# Editing an antibody Fv against a secreted Streptomyces protein

The target was a secreted protein from Streptomyces, possibly a single domain of it: MKKTVIAALGLALATGSLITAPTASAAQLGAASVDCDTWKSSGAPYTGYAKCTGMLPHPLEAAKVKVTCIDPRGNKWEIYGKAVGNGKTSSAKCSDNPNVGIYKVGVERVRL

The starting Fv, with heavy (HC) and light (LC) chains each numbered sequentially, was: VH: EVTLKESGPALVKPTQTLTLTCTFSGFSLNTDATAVGWIRQPPGKALEWLANISFRNVKRYNPSLKNRLTISKDTSKNQVVLTMTNMDPVDTATYYCARIGDDGRMVWGQGTMVTVSS VL: DIQMTQSPSSLSASVGDRVTITCLASEDIDDYLAWYQQKPGKAPKLLIYAADKLESGVPSRFSGSGSGTDYTLTISSLQPEDFATYYCQQSQSPSFTFGGGTKVEIK

Structure prediction before any mutation:
């Protein structure tokens, strides 16, 4: 049974030994390797975007953009784009009104 | 190579609890990144999703039935179990289990007919 | 829940005909749509996934198209073995809702 990689292995960590349970796969480490990019449109109507890579295929993992919109009076509210799978872009438009902007763009992970 | 087979009682009396077992082969809900779901179909009617359970034991339930459903898995037996409490004649349907893969692709079992009557 | 409206509910066609079945989602489902074939007394069988991708082993006369809220299954040359009921299904949300089905009858 020396081929069971799990014991003690090094690195201390991949995943809790757990990480390293014989049945754990590289997919258990995927959450630690998920990389998400967010950005926004350069002009109106202002739209936020998020794209994540390193996720398990939809529907097991997905991500949606979380956009904090702001109006000229300083009121803020949050909207979400659709939850999309690995390597796809989620987007959300704040308003057709060009005076409504984006305060912040974030991402929310969704898992099955 | 993926196959699933539903088993359980063909006849259940109103108010009883239904227990269904899905026995599958060709994948593992322990080592494979995948999920199993339950779907039902009343005779001549549309398909209705009931519940899912993933390899990491994440469970999701149809909100209209959430208080009546429990899903669990036994990975050593390659089985998923669904229980549904307080059965009623309107719950008469064919019950399917299915493997849920990439992009939501389903591979279905053959289904088992459950009749709820006195 | 995302509602799936499928049309027509039934149709009758001859061998060799082109058949088109439509599915409308109540909101954008970003191509997370599958098409299933179900024959009497049998479980549904996957034909198309991700809106336009053909499942392995499915004849090339089946194709899927569409985006956003509007999706279509096409059978380019109907064969006798294609008489069945067809369902669309969205997987955008965890509540996988299905269309009401389209029964295809062959003369």
């Amino acid at each position: 049974m020396k081929k069971t990689v799990i014991a003690a292995l090094g690195l201390a960590l991949a995943t809790g030994s757990l990480i390293t349970a014989p049945t754990a796969s590289a997919a258990q480490l995927g959450a630690a390797s998920v990389d998400c990019d967010t950005w926004k449109s350069s002009g109106a109507p202002y739209t936020g975007y998020a794209k994540c890579t390193g996720m398990l295929p939809h529907p097991l993992e997905a991500a949606k953009v979380k956009v904090t919109c702001i109006d000229p009076r300083g009121n803020k509210w949050e909207i979400y784009g659709k939850a999309v799978g690995n390597g796809k872009t989620s987007s959300a438009k704040c308003s057709d009104n060009p005076n409504v902007g984006i305060y912040k763009v974030g991402v929310e992970r969704v898992r099955l | 190579e993926v196959t699933l087979k539903e088993s359980g009682p063909a006849l259940v009396k109103p108010t009883q609890t239904l227990t269904l077992t899905c026995t599958f082969s060709g994948f593992s809900l322990n080592t494979d990144a995948t999920a199993v779901g339950w779907i039902r179909q009343p005779p001549g009617k549309a398909l209705e999703w009931l519940a899912n359970i993933s390899f990491r034991n994440v469970k999701r339930y149809n909100p209209s039935l959430k208080n009546r459903l429990t899903i669990s898995k036994d990975t050593s037996k390659n089985q998923v179990v669904l229980t549904m409490t307080n059965m009623d004649p309107v719950d008469t349907a064919t019950y399917y289990c299915a493997r849920i893969g990439d992009d939501g692709r389903m591979v279905w079992g053959q289904g088992t007919m459950v009749t709820v009557s006195s | 829940d995302i509602q799936m409206t499928q049309s027509p509910s039934s149709l009758s066609a001859s061998v060799g005909d082109r058949v088109t079945i439509t599915c409308l989602a109540s909101e954008d489902i970003d191509d997370y749509l599958a098409w299933y074939q179900q024959k009497p007394g049998k479980a549904p069988k996957l034909l198309i996934y991700a809106a336009d991708k053909l499942e392995s082993g499915v004849p090339s006369r089946f194709s899927g198209s569409g985006s956003g809220t509007d999706y279509t299954l096409t059978i380019s040359s109907l064969q006798p073995e294609d008489f069945a009921t067809y369902y669309c299904q969205q997987s955008q949300s965890p509540s996988f809702t299905f269309g009401g089905g389209t029964k295809v009858e062959i003369k």

All structures and changes in binding described here were predicted by computation, not measured.

(1) HC R60K, in CDR-H2, gave a predicted gain over the starting design. Arginine had hydrogen-bonded to the backbone of target R111 and rested against target L112, whereas lysine kept only the L112 contact. The smaller cationic group may have fitted the target's C-terminal end more easily, though the contacts alone did not explain the gain. The edit was carried forward.

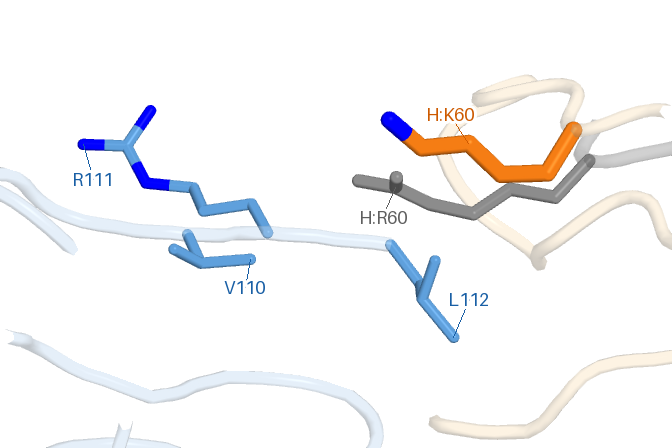
HC R60K beside target V110, R111 and L112, with the old side chain gray, the new one orange and target residues blue. Throughout, dashed lines are the polar contacts of just the one model drawn; the discussion ignores those that don't recur across predictions.

(2) HC S54M and K60Y in CDR-H2, with HC D102Y in CDR-H3, produced a large predicted loss against the running best. HC S54 and K60 had contacted target L112, and HC D102 had met target P57. The mutant could not be placed reliably. Crowding by the bulkier side chains was plausible, but no edit could be singled out.

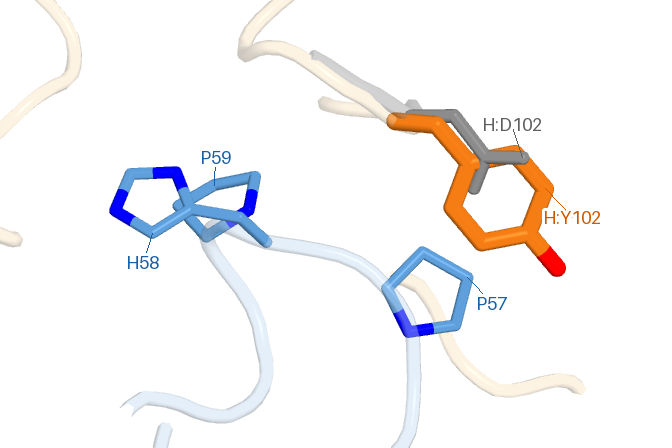
HC D102Y near target P57, H58 and P59, with the mutant laid onto the earlier pose.

(3) Combining HC V58E in CDR-H2 with HC D102L and D103N in CDR-H3 led to a large predicted loss. HC position 58 switched from target L112 to R111, while the other two kept their contacts with target P57 and H58. HC F55 also lost target L60. Replacing a hydrophobic side chain with a charged one may have disturbed CDR-H2, although that edit was not tested alone.

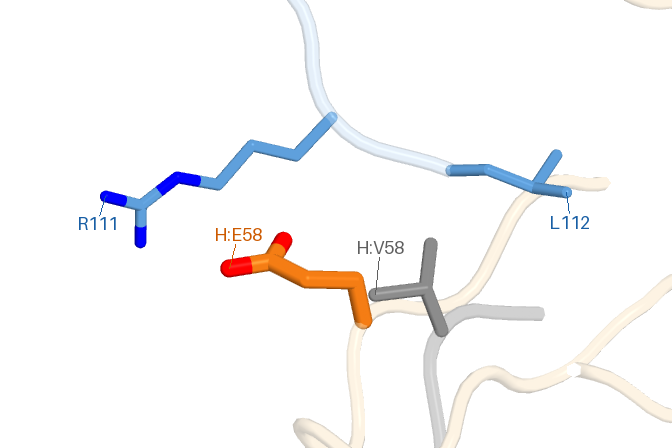
HC V58E with target R111 and L112.

(4) LC P94V, in CDR-L3, left predicted binding essentially unchanged. Proline had only grazed target L112, and valine brushed both L112 and P59. One small nonpolar residue apparently served as well as another at this peripheral site. The edit was not kept.

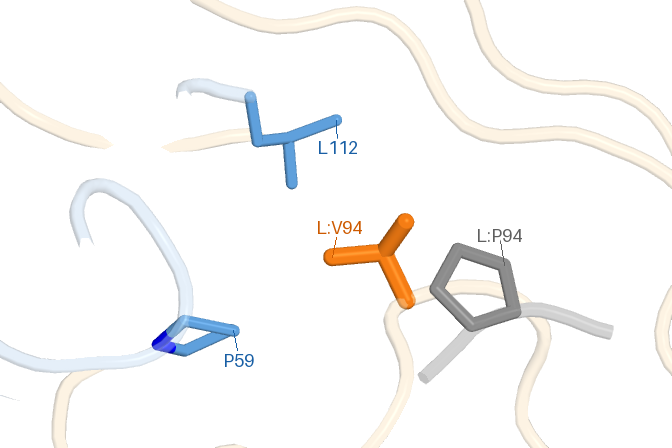
LC P94V with target P59 and L112.

(5) For HC S54M with LC Y32T (CDR-L1) and LC Q92E (CDR-L3), the result was a large predicted loss. LC Y32 had lain against target H58 and bonded to the target G85 backbone, while LC Q92 had hydrogen-bonded to target H58 and A83. No dependable binding geometry emerged, leaving the cause unresolved, although threonine would be unlikely to match tyrosine's reach.

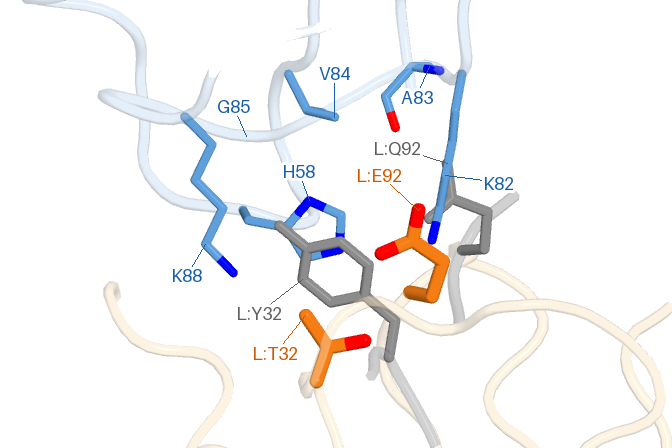
LC Q92E and Y32T with target H58, K82, A83, V84, G85 and K88.

(6) LC Q92I made no appreciable difference to predicted binding. Isoleucine gave up the hydrogen bond to the target A83 backbone, kept the main-chain bond to target H58 and leaned on target K82. New nonpolar contact may have offset the lost polar one. The running best was retained.

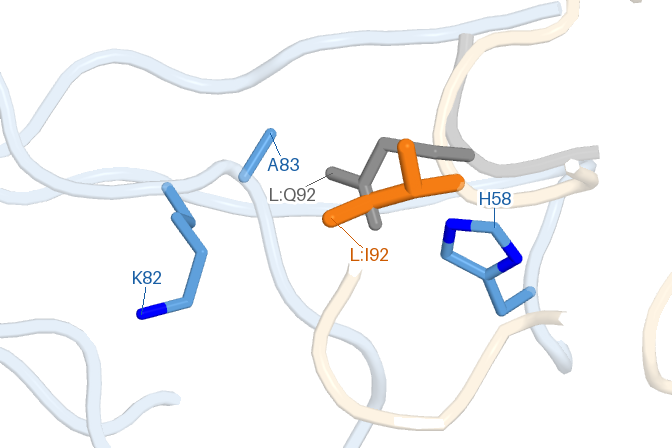
LC Q92I with target H58, K82 and A83.

(7) HC F55M, in CDR-H2, caused a large predicted loss. The phenyl ring had covered target L56 and L60, a hydrophobic patch on a loop. Flexible methionine may have fitted that patch less well, but the mutant's placement was too uncertain to tell.

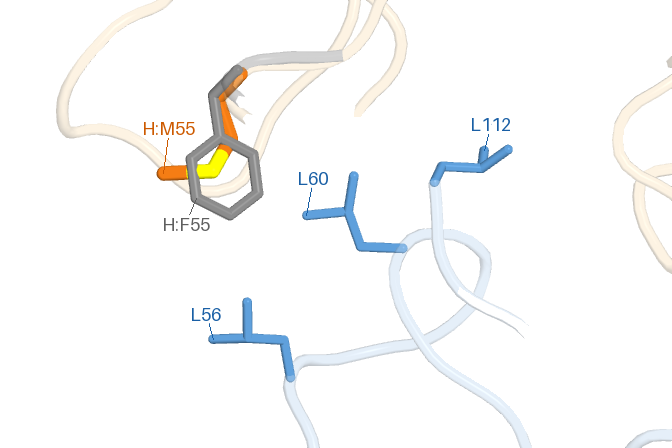
HC F55M near target L56, L60 and L112, with the mutant laid onto the earlier pose.

(8) The neighboring edit HC R56L brought a large predicted loss. Arginine had formed a salt bridge with target E61 and hydrogen bonds to the backbone of target L60 and L112. Leucine, whose side chain can do neither, touched only target R111. In this setting, little seemed to replace the lost polar interactions.

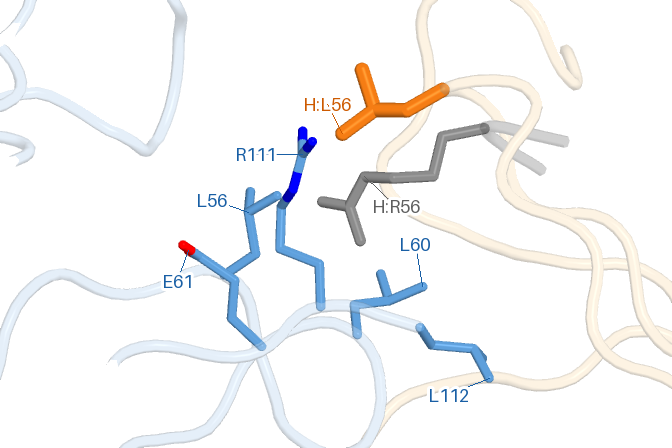
HC R56L with target L56, L60, E61, R111 and L112.

(9) LC D30Q, in CDR-L1, yielded a predicted gain. Aspartate had formed salt bridges with target K82 and K88, whereas glutamine lay against target K82 and V84. LC Y32 also reached V84, and LC E27 replaced LC D28 as a charge partner for K82. Better packing along this target loop, with a salt bridge still available nearby, probably outweighed the lost charge. The edit joined HC R60K in the running best.

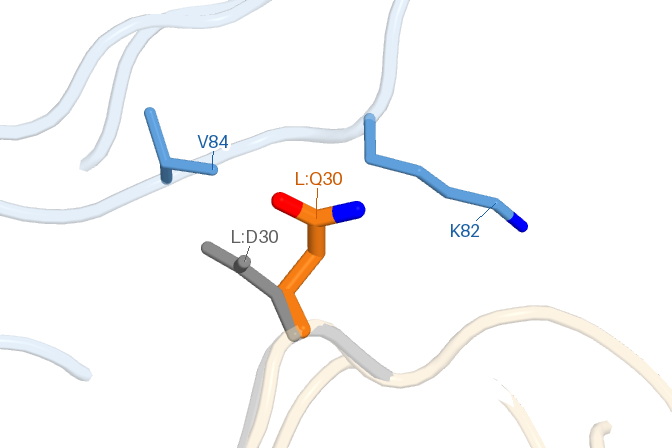
LC D30Q with target K82 and V84, with the old binder laid onto the new pose.

(10) The CDR-H1 edits HC T31N, A33M and A35W together incurred a large predicted loss. HC T31 had made no consistent contact, HC A33 had sat against target L56, and HC A35 had skimmed target L60 and L112. The mutant had no well-defined pose. The alanine sites may have lacked room for large side chains.

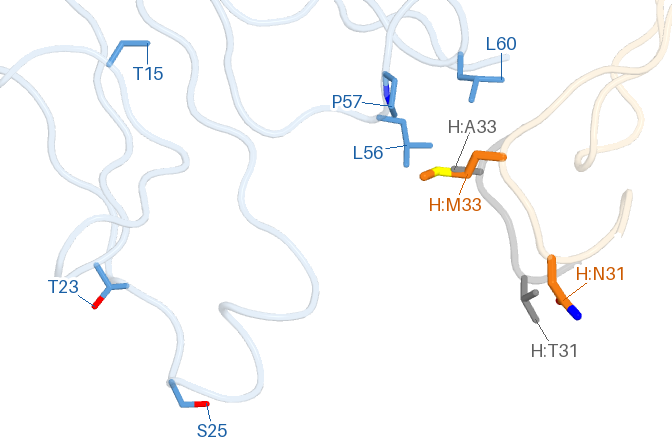
HC A33M and T31N with target T15, T23, S25, L56, P57 and L60.

(11) With HC F55L, the prediction was a large loss. Leucine still met target L60 but no longer reached target L56, and LC Q30 and Y32 both lost target V84. The smaller side chain seemingly left part of the hydrophobic patch uncovered, with no neighbor filling the gap.

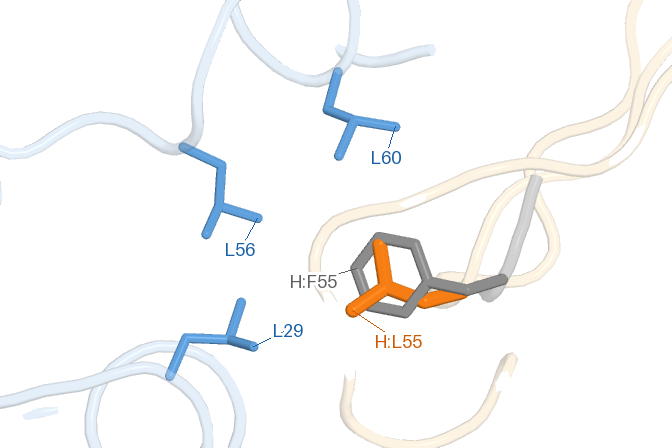
HC F55L with target L29, L56 and L60.

(12) HC R56L, HC D103Y and LC P94V together were predicted to bind about as well as the running best. HC L56 lacked the salt bridge to target E61 and made only glancing contacts. HC Y103 preserved the main-chain bond to target H58, and LC Q30 and Y32 picked up target K88. The earlier cost of R56L was absent, but either companion edit or the inherited LC D30Q could have been responsible. The mutant was not carried forward.

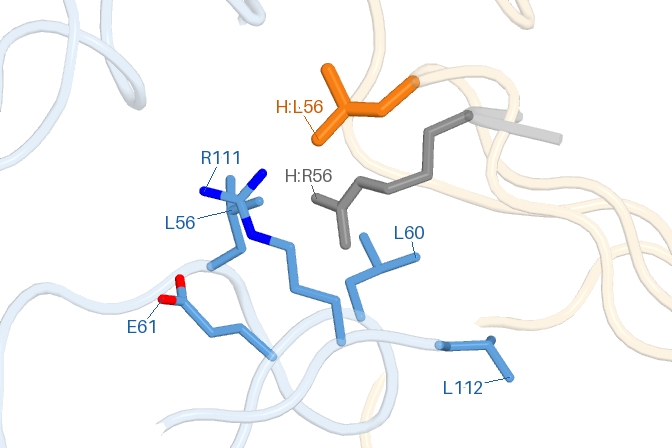
HC R56L among target L56, L60, E61, R111 and L112.

(13) LC Q92M resulted in a large predicted loss. Methionine made a main-chain bond to target H58 but surrendered glutamine's contacts with target K82 and A83, and LC Y32 lost target V84 and G85. Unlike isoleucine in mutant 6, it offered no packing on K82 in exchange. That may explain the difference, although the two edits were made on different backgrounds.

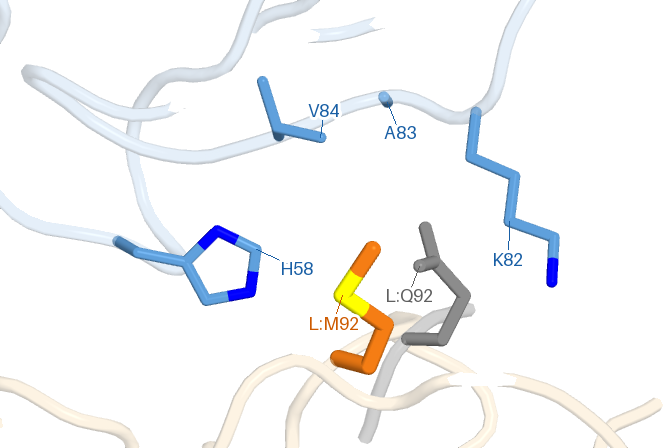
LC Q92M with target H58, K82, A83 and V84.

(14) HC R56A showed a large predicted loss. Alanine scarcely reached target R111, and both the salt bridge to target E61 and the bond to the target L60 backbone disappeared. A methyl group was presumably too small to compensate through packing.

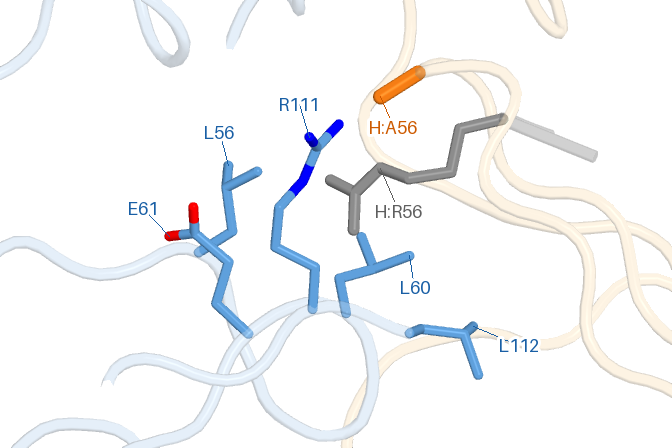
HC R56A with target L56, L60, E61, R111 and L112.

(15) HC F55L, R56L and D103Y together gave a predicted gain. HC L55 held target L60, while HC L56 traded arginine's polar bonds for packing against target A26, L56 and R111. HC Y103 kept the main-chain bond to target H58. HC S54 released target L112, and HC V58 and K60 engaged target R111. Each leucine had been costly alone, so the pair may have been complementary, with HC L56 covering the target leucine that HC L55 missed. The contribution of D103Y was not isolated. All three edits were kept.

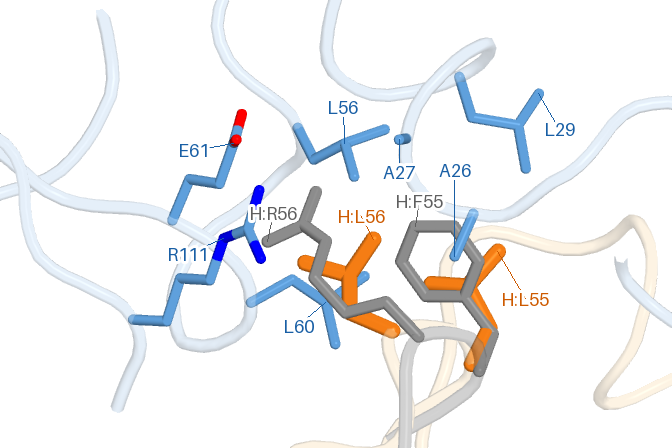
HC R56L and F55L with target A26, A27, L29, L56, L60, E61 and R111, with the old binder laid onto the new pose.

Mutant 15 was the best design overall, with a large predicted gain over the start and a confidently modelled interface. It carried HC F55L, R56L, R60K and D103Y, and LC D30Q.

Its sequence was: VH: EVTLKESGPALVKPTQTLTLTCTFSGFSLNTDATAVGWIRQPPGKALEWLANISLLNVKKYNPSLKNRLTISKDTSKNQVVLTMTNMDPVDTATYYCARIGDYGRMVWGQGTMVTVSS VL: DIQMTQSPSSLSASVGDRVTITCLASEDIQDYLAWYQQKPGKAPKLLIYAADKLESGVPSRFSGSGSGTDYTLTISSLQPEDFATYYCQQSQSPSFTFGGGTKVEIK

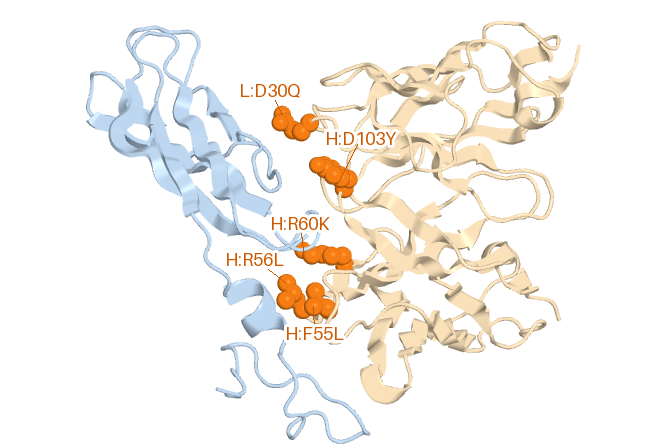
The final complex, with the target pale blue, the binder pale orange and side chains that differ from the start as orange spheres.

Taken together, the predictions favored hydrophobic cover for target L56 and L60. HC F55 supplied it when paired with R56, and leucines at both positions did better in the company of HC Y103. At target R111 and L112, lysine was preferred to arginine at HC 60, supported by nonpolar HC V58, LC P94 and LC F96. HC A33, I100 and D102 lined target P57 and P59, while HC 103 held target H58 through its main chain with every side chain tried. Along target K82 to K88, the favored arrangement was neutral glutamine at LC 30, tyrosine at LC 32, glutamine at LC 92 (isoleucine was tolerated) and an acidic residue near K82. The predictions argued against methionine at HC 55 or LC 92, against shrinking HC 55 or 56 alone and, less certainly, against added bulk at HC 33, 35 and 54.